The starting design is a 69-residue helical minibinder that lays its second helix against the target, a DUF4440 domain-containing protein. Every structure and outcome described here is computed, and none comes from a binding measurement.

Target sequence: MDDPAEFLRRYERATNSHDIARLAPLIAADASYWFTDGSHHGRDDVLAAIARTFRTITDETYSLSEVAWLYRDADHVACRYRFRWSGTVDGRSASGAGRGTAVLIRSADGWQVQHEHLSH

Starting binder: SPEAEEAARLEAEVEPLRDEVRALADKSPNPDKYFVDLFLIMQGGGDIADLKKMIAELRRLIDEIKAAN

Computed backbone of the complex, before any changes:
Amino acid sequence: MDDPAEFLRRYERATNSHDIARLAPLIAADASYWFTDGSHHGRDDVLAAIARTFRTITDETYSLSEVAWLYRDADHVACRYRFRWSGTVDGRSASGAGRGTAVLIRSADGWQVQHEHLSH
Amino acid sequence: SPEAEEAARLEAEVEPLRDEVRALADKSPNPDKYFVDLFLIMQGGGDIADLKKMIAELRRLIDEIKAAN
Repeated sequence: MDDPAEFLRRYERATNSHDIARLAPLIAADASYWFTDGSHHGRDDVLAAIARTFRTITDETYSLSEVAWLYRDADHVACRYRFRWSGTVDGRSASGAGRGTAVLIRSADGWQVQHEHLSH
Repeated sequence: SPEAEEAARLEAEVEPLRDEVRALADKSPNPDKYFVDLFLIMQGGGDIADLKKMIAELRRLIDEIKAAN
């Protein structure tokens, strides 16, 4: 079953695996991501940015909560959520939180992230 | 409002500095160190005082990376 709530749980688990190969199929080829470290366009650039985060926050635990479905049909979703992370940065315990807005698109291969904007 | 306009100007100034740090770090011999520094700088909030601090720290980091390379 390929429902968008289940997709977000898969995305969360893939993020927590710290393995970009598990995230790659969940990201659209022409995706755009607006992170605090910059805007990234295209799956390869997005994966490079995420891989850098995995190296920056070691032992990262990442969670999504308070998901709100702003728009949803068979092939498109707009949603927002809160995110939290914790882990080790520069050898010290650290944590952060913020808000995310995402656009998901359904393709022949299932749901993928078309756009994500993370902010405080 | 004047406060919102100033914050927008400062955010517009942050973006190219952040992007320059990222580009310089990518080309450096030790990119991960500078990405940690960038990550910590970018944790600041969005008020005017934080944005000004971020700009100053980004410029310092640019100078640091250039001097090291």

Along binder helix 2, Phe39 rests against target Thr56, Ile57 and Trp85, Phe35 lies against target Arg52, and Asp32 forms a salt bridge with target Arg55. Helix 1 meets target Asp37 and Gly38, and the loop after helix 2 reaches target His120. Each trial modifies the best design so far, called the reference, and is compared with it.

## Trial 1: position 36

Binder Val36, in helix 2, sits against target Thr56. What does p.Val36Thr do?

Result: The substitution is predicted to be beneficial and enters the reference. Threonine keeps the contact and adds a hydrogen bond to Thr56, probably helping because it offers a hydroxyl in a side chain of valine's size. Elsewhere, binder Asp32 gains a salt bridge with target Arg52, while binder Asp37 comes near the like-charged target Asp90.

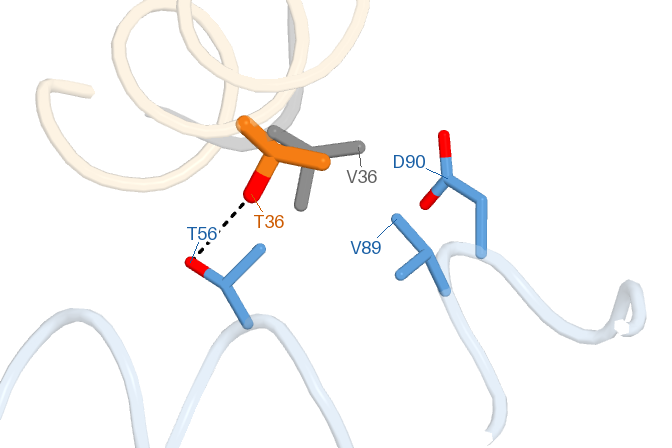
The p.Val36Thr site, with the old side chain in gray, the new one in orange, and target Thr56, Val89 and Asp90 in blue. In every panel, a dashed line is a polar contact in that particular model; the text follows the consensus of the predictions, so the two can differ.

## Trial 2: position 35

Binder Phe35, in helix 2, lies against target Arg52. How does p.Phe35Asp fare?

Result: The modelled interaction gets weaker, and the reference stands. Aspartate still touches Arg52, but binder Asp32 loses its salt bridge to that residue and binder Arg22 brings a like charge near it. Contacts with target Gly38 and Thr36 also go. A broad ring seems to suit this spot better than a small acid.

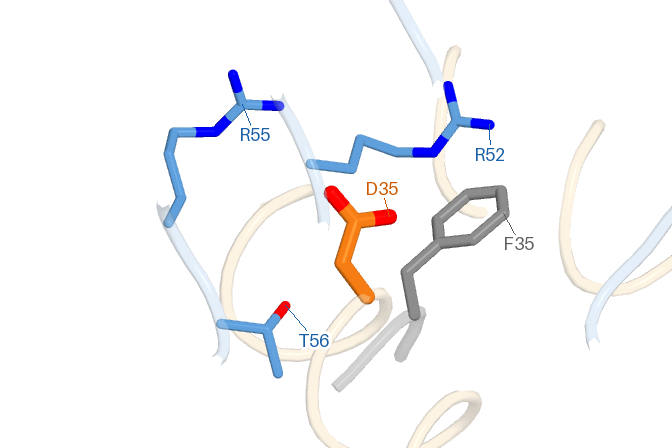
Close-up of p.Phe35Asp with target Arg52, Arg55 and Thr56.

## Trial 3: positions 32 and 40

In binder helix 2, Asp32 pairs with target Arg52 and Arg55, and Leu40 contacts target Val89. What follows from p.Asp32Val + p.Leu40Tyr?

Result: The pair is predicted to be strongly deleterious and is dropped. The binder can no longer be placed reliably. Valine cannot form salt bridges and tyrosine may crowd Val89, but their effects cannot be separated.

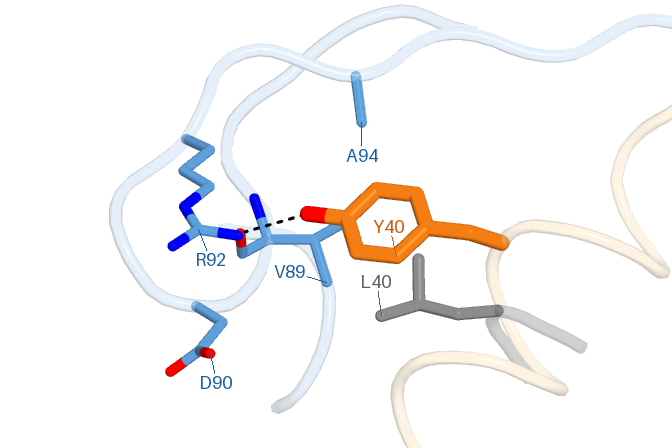
Close-up of p.Leu40Tyr with target Val89, Asp90, Arg92 and Ala94.

## Trial 4: positions 38, 39 and 45

Binder Leu38 touches target Asp37, Phe39 meets target Thr56, Ile57 and Trp85, and loop residue Gly45 grazes target His120. What comes of p.Leu38His + p.Phe39Arg + p.Gly45Ser?

Result: The modelled interaction gets much weaker, so the reference is unchanged. No dependable bound arrangement emerges. Placing a charge against the largely nonpolar Ile57 and Trp85 is a plausible cause, though the other substitutions may contribute.

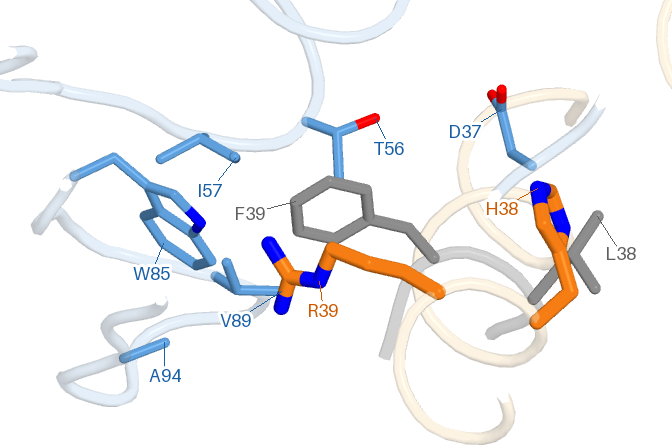
Close-up of p.Leu38His + p.Phe39Arg with target Asp37, Thr56, Ile57 and Trp85 among the residues drawn.

## Trial 5: positions 35, 39 and 45

Binder Phe35 lies on target Arg52, Phe39 on target Thr56, Ile57 and Trp85, and Gly45 just reaches target His120. What is the effect of p.Phe35Leu + p.Phe39Leu + p.Gly45Ile?

Result: This set is predicted to be deleterious and is not kept. Leu35 and Ile45 retain their predecessors' contacts, but Leu39 touches target Thr53 and Thr56, leaving Ile57 and Trp85. Leucine may be too small to span that patch, although it is not tested alone. A new hydrogen bond from binder Arg22 to the target Ser39 backbone does not make up the difference.

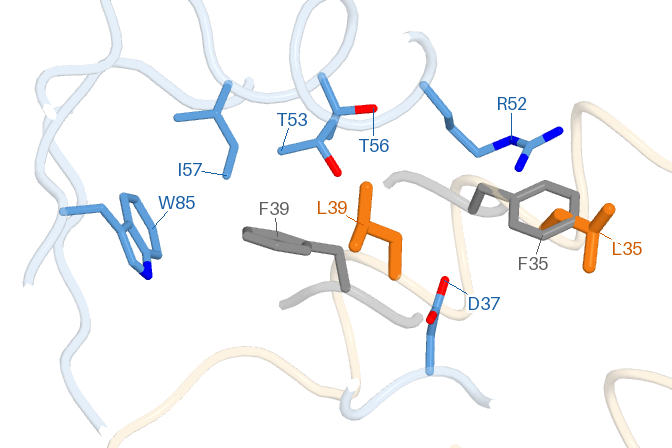
Close-up of p.Phe35Leu + p.Phe39Leu with target Asp37, Arg52, Thr53, Thr56, Ile57 and Trp85.

## Trial 6: position 22

In the reference, binder Arg22 of helix 1 leans on target Gly38. What happens with p.Arg22Asn?

Result: The modelled interaction gets stronger, and this becomes the reference. Asn22 hydrogen-bonds to the backbone of target Asp37, while binder Asp32 loses its salt bridge with target Arg52. A short, neutral amide may fit this loop backbone better than a long, flexible cation.

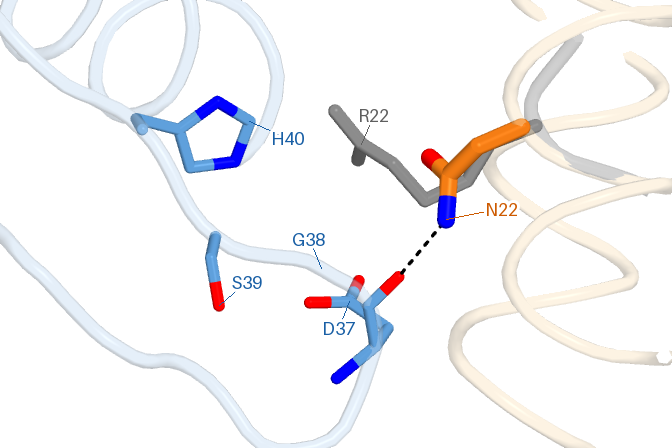
Close-up of p.Arg22Asn with target Asp37, Gly38, Ser39 and His40.

## Trial 7: positions 25 and 46

Neither binder Ala25, in helix 1, nor Gly46, in the loop, has a steady target contact. What does p.Ala25Ile + p.Gly46Asp do?

Result: Predicted to be beneficial, the pair is carried forward. Ile25 brushes target Arg52, and Asp46 brushes target His120. Binder Phe35 now also reaches target Asp37 and Thr56, while binder Thr36 loses its hydrogen bond. Better seating of Phe35 may explain the gain, which cannot be assigned to either substitution.

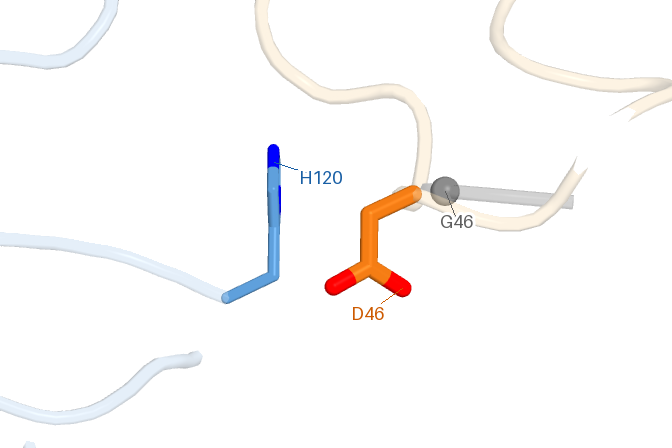
Close-up of p.Gly46Asp with target His120.

## Trial 8: position 44

Binder Gly44, in the loop, hydrogen-bonds through its backbone to target His120. How does p.Gly44Ala fare?

Result: It is predicted to be neutral, and the reference keeps glycine. Alanine makes the same bond, presumably because that bond needs no particular side chain and the loop has room for a methyl group.

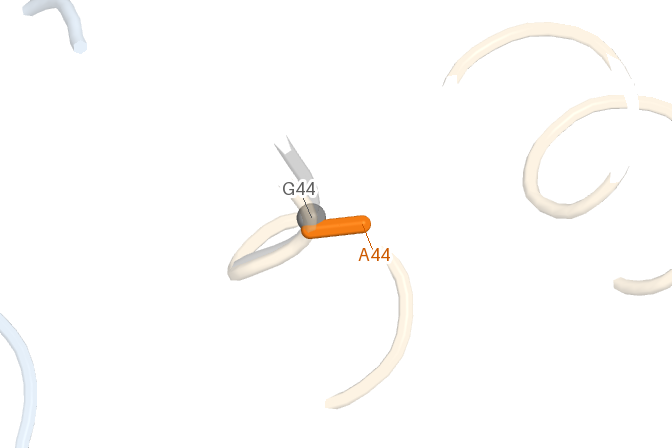
Close-up of p.Gly44Ala, with no target residue near enough to be drawn.

## Trial 9: position 36

Binder Thr36 rests against target Thr56. What follows from p.Thr36Phe?

Result: The modelled interaction gets much weaker, and threonine stays. Phe36 touches Thr56 and extends to target Asp90. A bulky nonpolar ring beside a carboxylate probably fits poorly at a site that accommodates the compact valine and threonine.

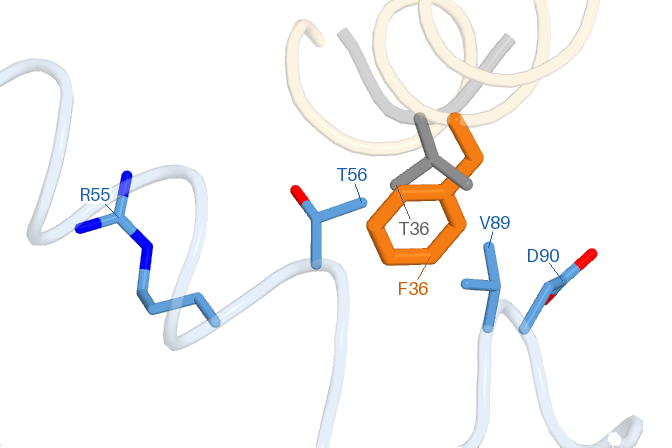
Close-up of p.Thr36Phe with target Arg55, Thr56, Val89 and Asp90.

## Trial 10: positions 44 and 53

The backbone of binder Gly44 bonds to target His120, while binder Lys53, in helix 3, has no regular target partner. What comes of p.Gly44Ala + p.Lys53Glu?

Result: The modelled interaction is about the same, and neither substitution is adopted. Ala44 keeps the bond. Glu53 also stays off the target, which may be why reversing the charge matters little.

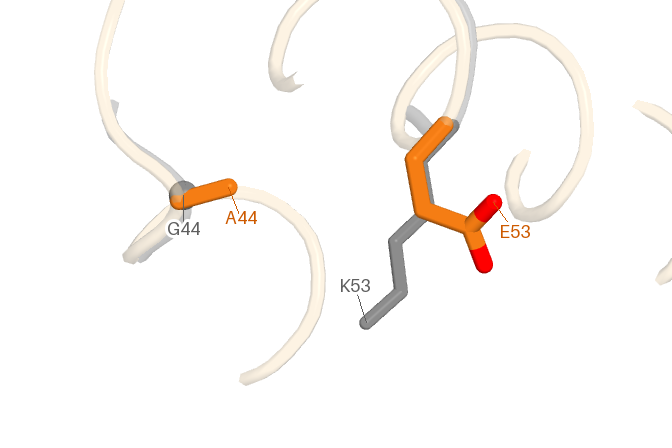
Close-up of p.Gly44Ala + p.Lys53Glu, with no target residue close enough to appear.

## Trial 11: positions 50, 54 and 56

Binder Asp50, Met54 and Ala56 lie in helix 3 without steady target contacts. What is the effect of p.Asp50Asn + p.Met54Lys + p.Ala56Thr?

Result: The combination is predicted to be beneficial and becomes the reference. Of the new residues, only Lys54 reaches the target, skimming His120, and binder Asp46 now settles against that histidine. The altered charges may help position the loop, but the contacts explain little and no substitution is isolated.

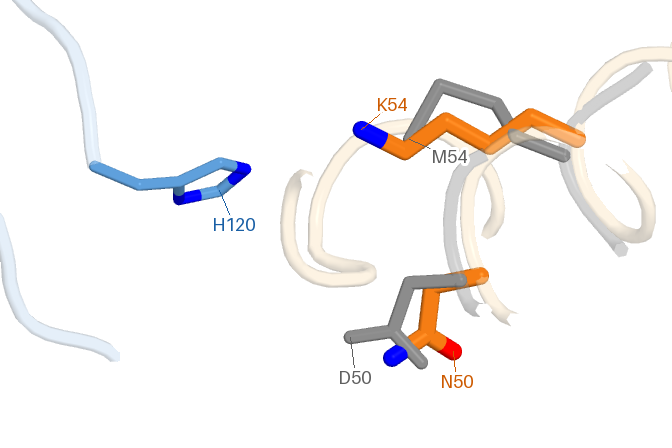
Close-up of p.Asp50Asn + p.Met54Lys with target His120.

## Trial 12: positions 18, 39 and 43

Binder Arg18 contacts target Asp37, Phe39 covers target Thr56, Ile57 and Trp85, and Gln43 lightly touches target Trp85, Gly96 and His120. What happens with p.Arg18Tyr + p.Phe39Met + p.Gln43Leu?

Result: The modelled interaction gets far weaker, and the set is discarded. The binder's placement becomes too uncertain to assign contacts. Losing the Phe39 ring is a reasonable suspect, as in trials 4 and 5, but each time other residues change too.

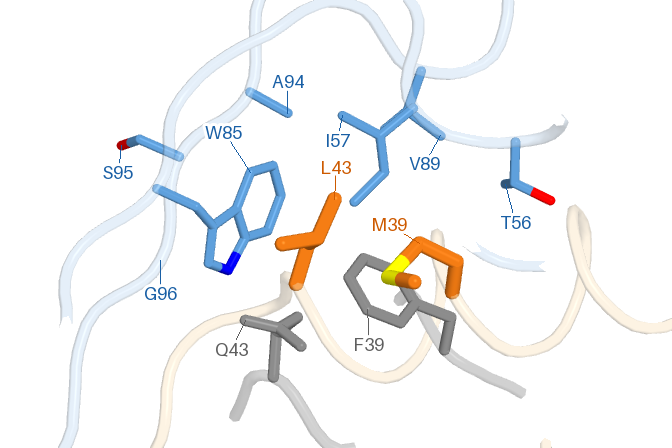
Close-up of p.Phe39Met + p.Gln43Leu with target residues including Thr56, Ile57, Trp85 and Gly96.

## Trial 13: position 39

Binder Phe39 sits against target Thr56, Ile57 and Trp85. What does p.Phe39Trp do?

Result: The substitution is predicted to be strongly deleterious, so phenylalanine remains. Tryptophan keeps those partners and adds target Asp37 and Val89, while binder Leu38 loses its contact with that aspartate. The larger ring may overfill the site and displace its neighbours, so touching more of the target need not mean fitting better.

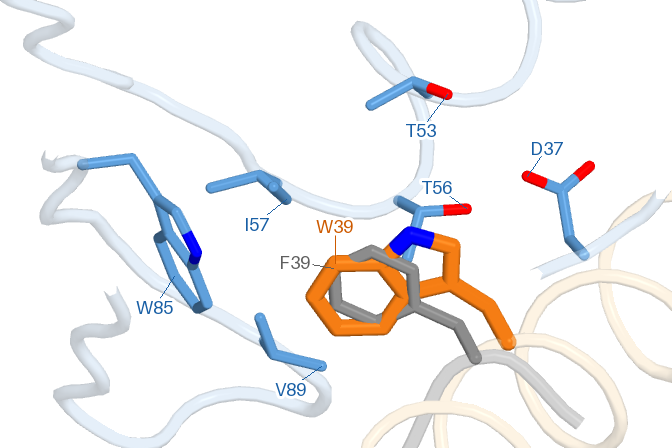
Close-up of p.Phe39Trp with target Asp37, Thr53, Thr56, Ile57, Trp85 and Val89.

## Trial 14: position 44

In the current reference, binder Gly44 has its backbone hydrogen bond to target His120. How does p.Gly44Ala fare here?

Result: Again it is predicted to be neutral and is left out. The bond persists, suggesting that the changes in helix 3 have not made the loop sensitive to an added methyl group.

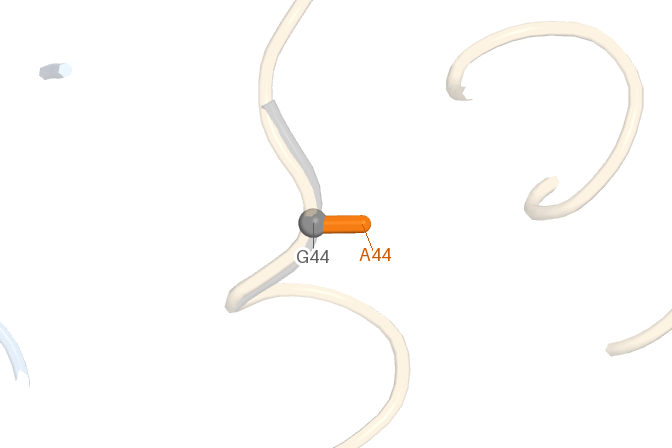
The p.Gly44Ala site, with no target residue within drawing range.

## Trial 15: position 15

Binder Glu15, in helix 1, makes no lasting contact with the target. What follows from p.Glu15Asp?

Result: The modelled interaction is essentially unchanged, and the reference stands. Asp15 has no steady partner either, so shortening the side chain while keeping its charge probably leaves the interface undisturbed.

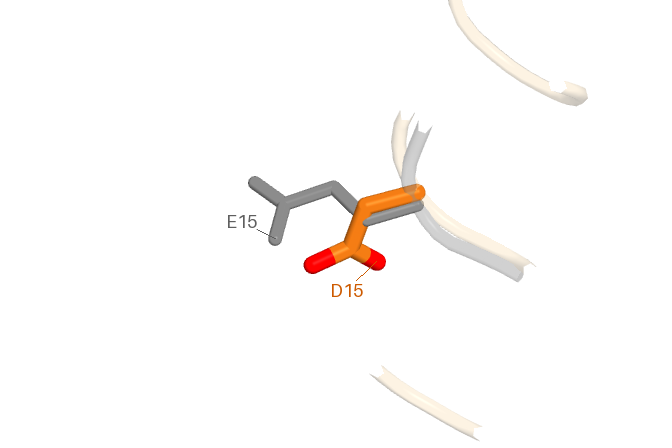
Close-up of p.Glu15Asp, with no target residue near enough to show.

## Trial 16: position 35

Binder Phe35 lies against target Asp37, Arg52 and Thr56. What comes of p.Phe35Trp?

Result: It is predicted to be strongly deleterious and is not retained. Trp35 keeps those contacts, adds target Thr53 and hydrogen-bonds to target Asp37. These contacts do not explain the loss, though the larger ring may strain the fit.

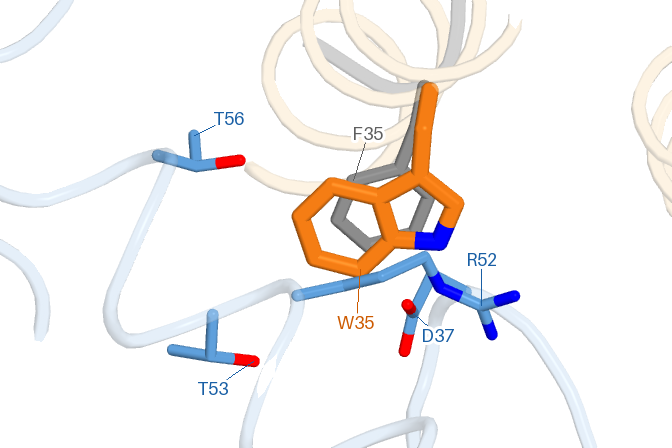
Close-up of p.Phe35Trp with target Asp37, Arg52, Thr53 and Thr56.

## Which design comes out best?

The reference from trial 11 is best overall, with a confidently modelled interface and a much stronger predicted interaction than the start. It carries p.Arg22Asn + p.Ala25Ile + p.Val36Thr + p.Gly46Asp + p.Asp50Asn + p.Met54Lys + p.Ala56Thr.

Final binder: SPEAEEAARLEAEVEPLRDEVNALIDKSPNPDKYFTDLFLIMQGGDDIANLKKKITELRRLIDEIKAAN

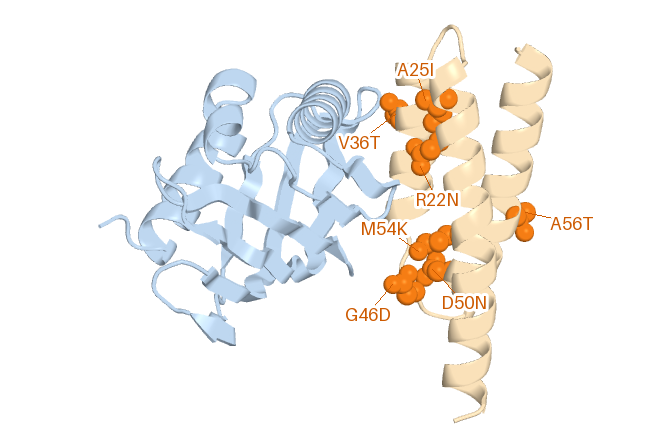
The whole final complex, with the target in pale blue, the binder in pale orange, and side chains that differ from the start as orange spheres.

## What does this target want from a binder?

The predictions favor an interface carried by binder helix 2, with phenylalanine at position 39 against target Thr56, Ile57 and Trp85, and at position 35 against target Asp37, Arg52 and Thr56. Position 36 does best with compact threonine beside target Thr56. The best design also keeps binder Asp32 paired with target Arg55 and Leu40 on target Val89, though these are only tested together.

At the edges, the predictions favor asparagine at binder position 22, bonded to the backbone of target Asp37, a residue also contacted by binder Arg18, Leu38 and Met42. Target His120 meets the backbones of binder Met42 and Gly44, with Asp46 alongside. Alanine is tolerated at position 44, and helix 3 substitutions can help despite little direct contact.

The predictions argue against tryptophan at binder position 35 or 39, aspartate at 35, and phenylalanine at 36. Every combination that removes Phe39 also fares worse. At these central positions, matching the available space appears to matter more than adding contacts.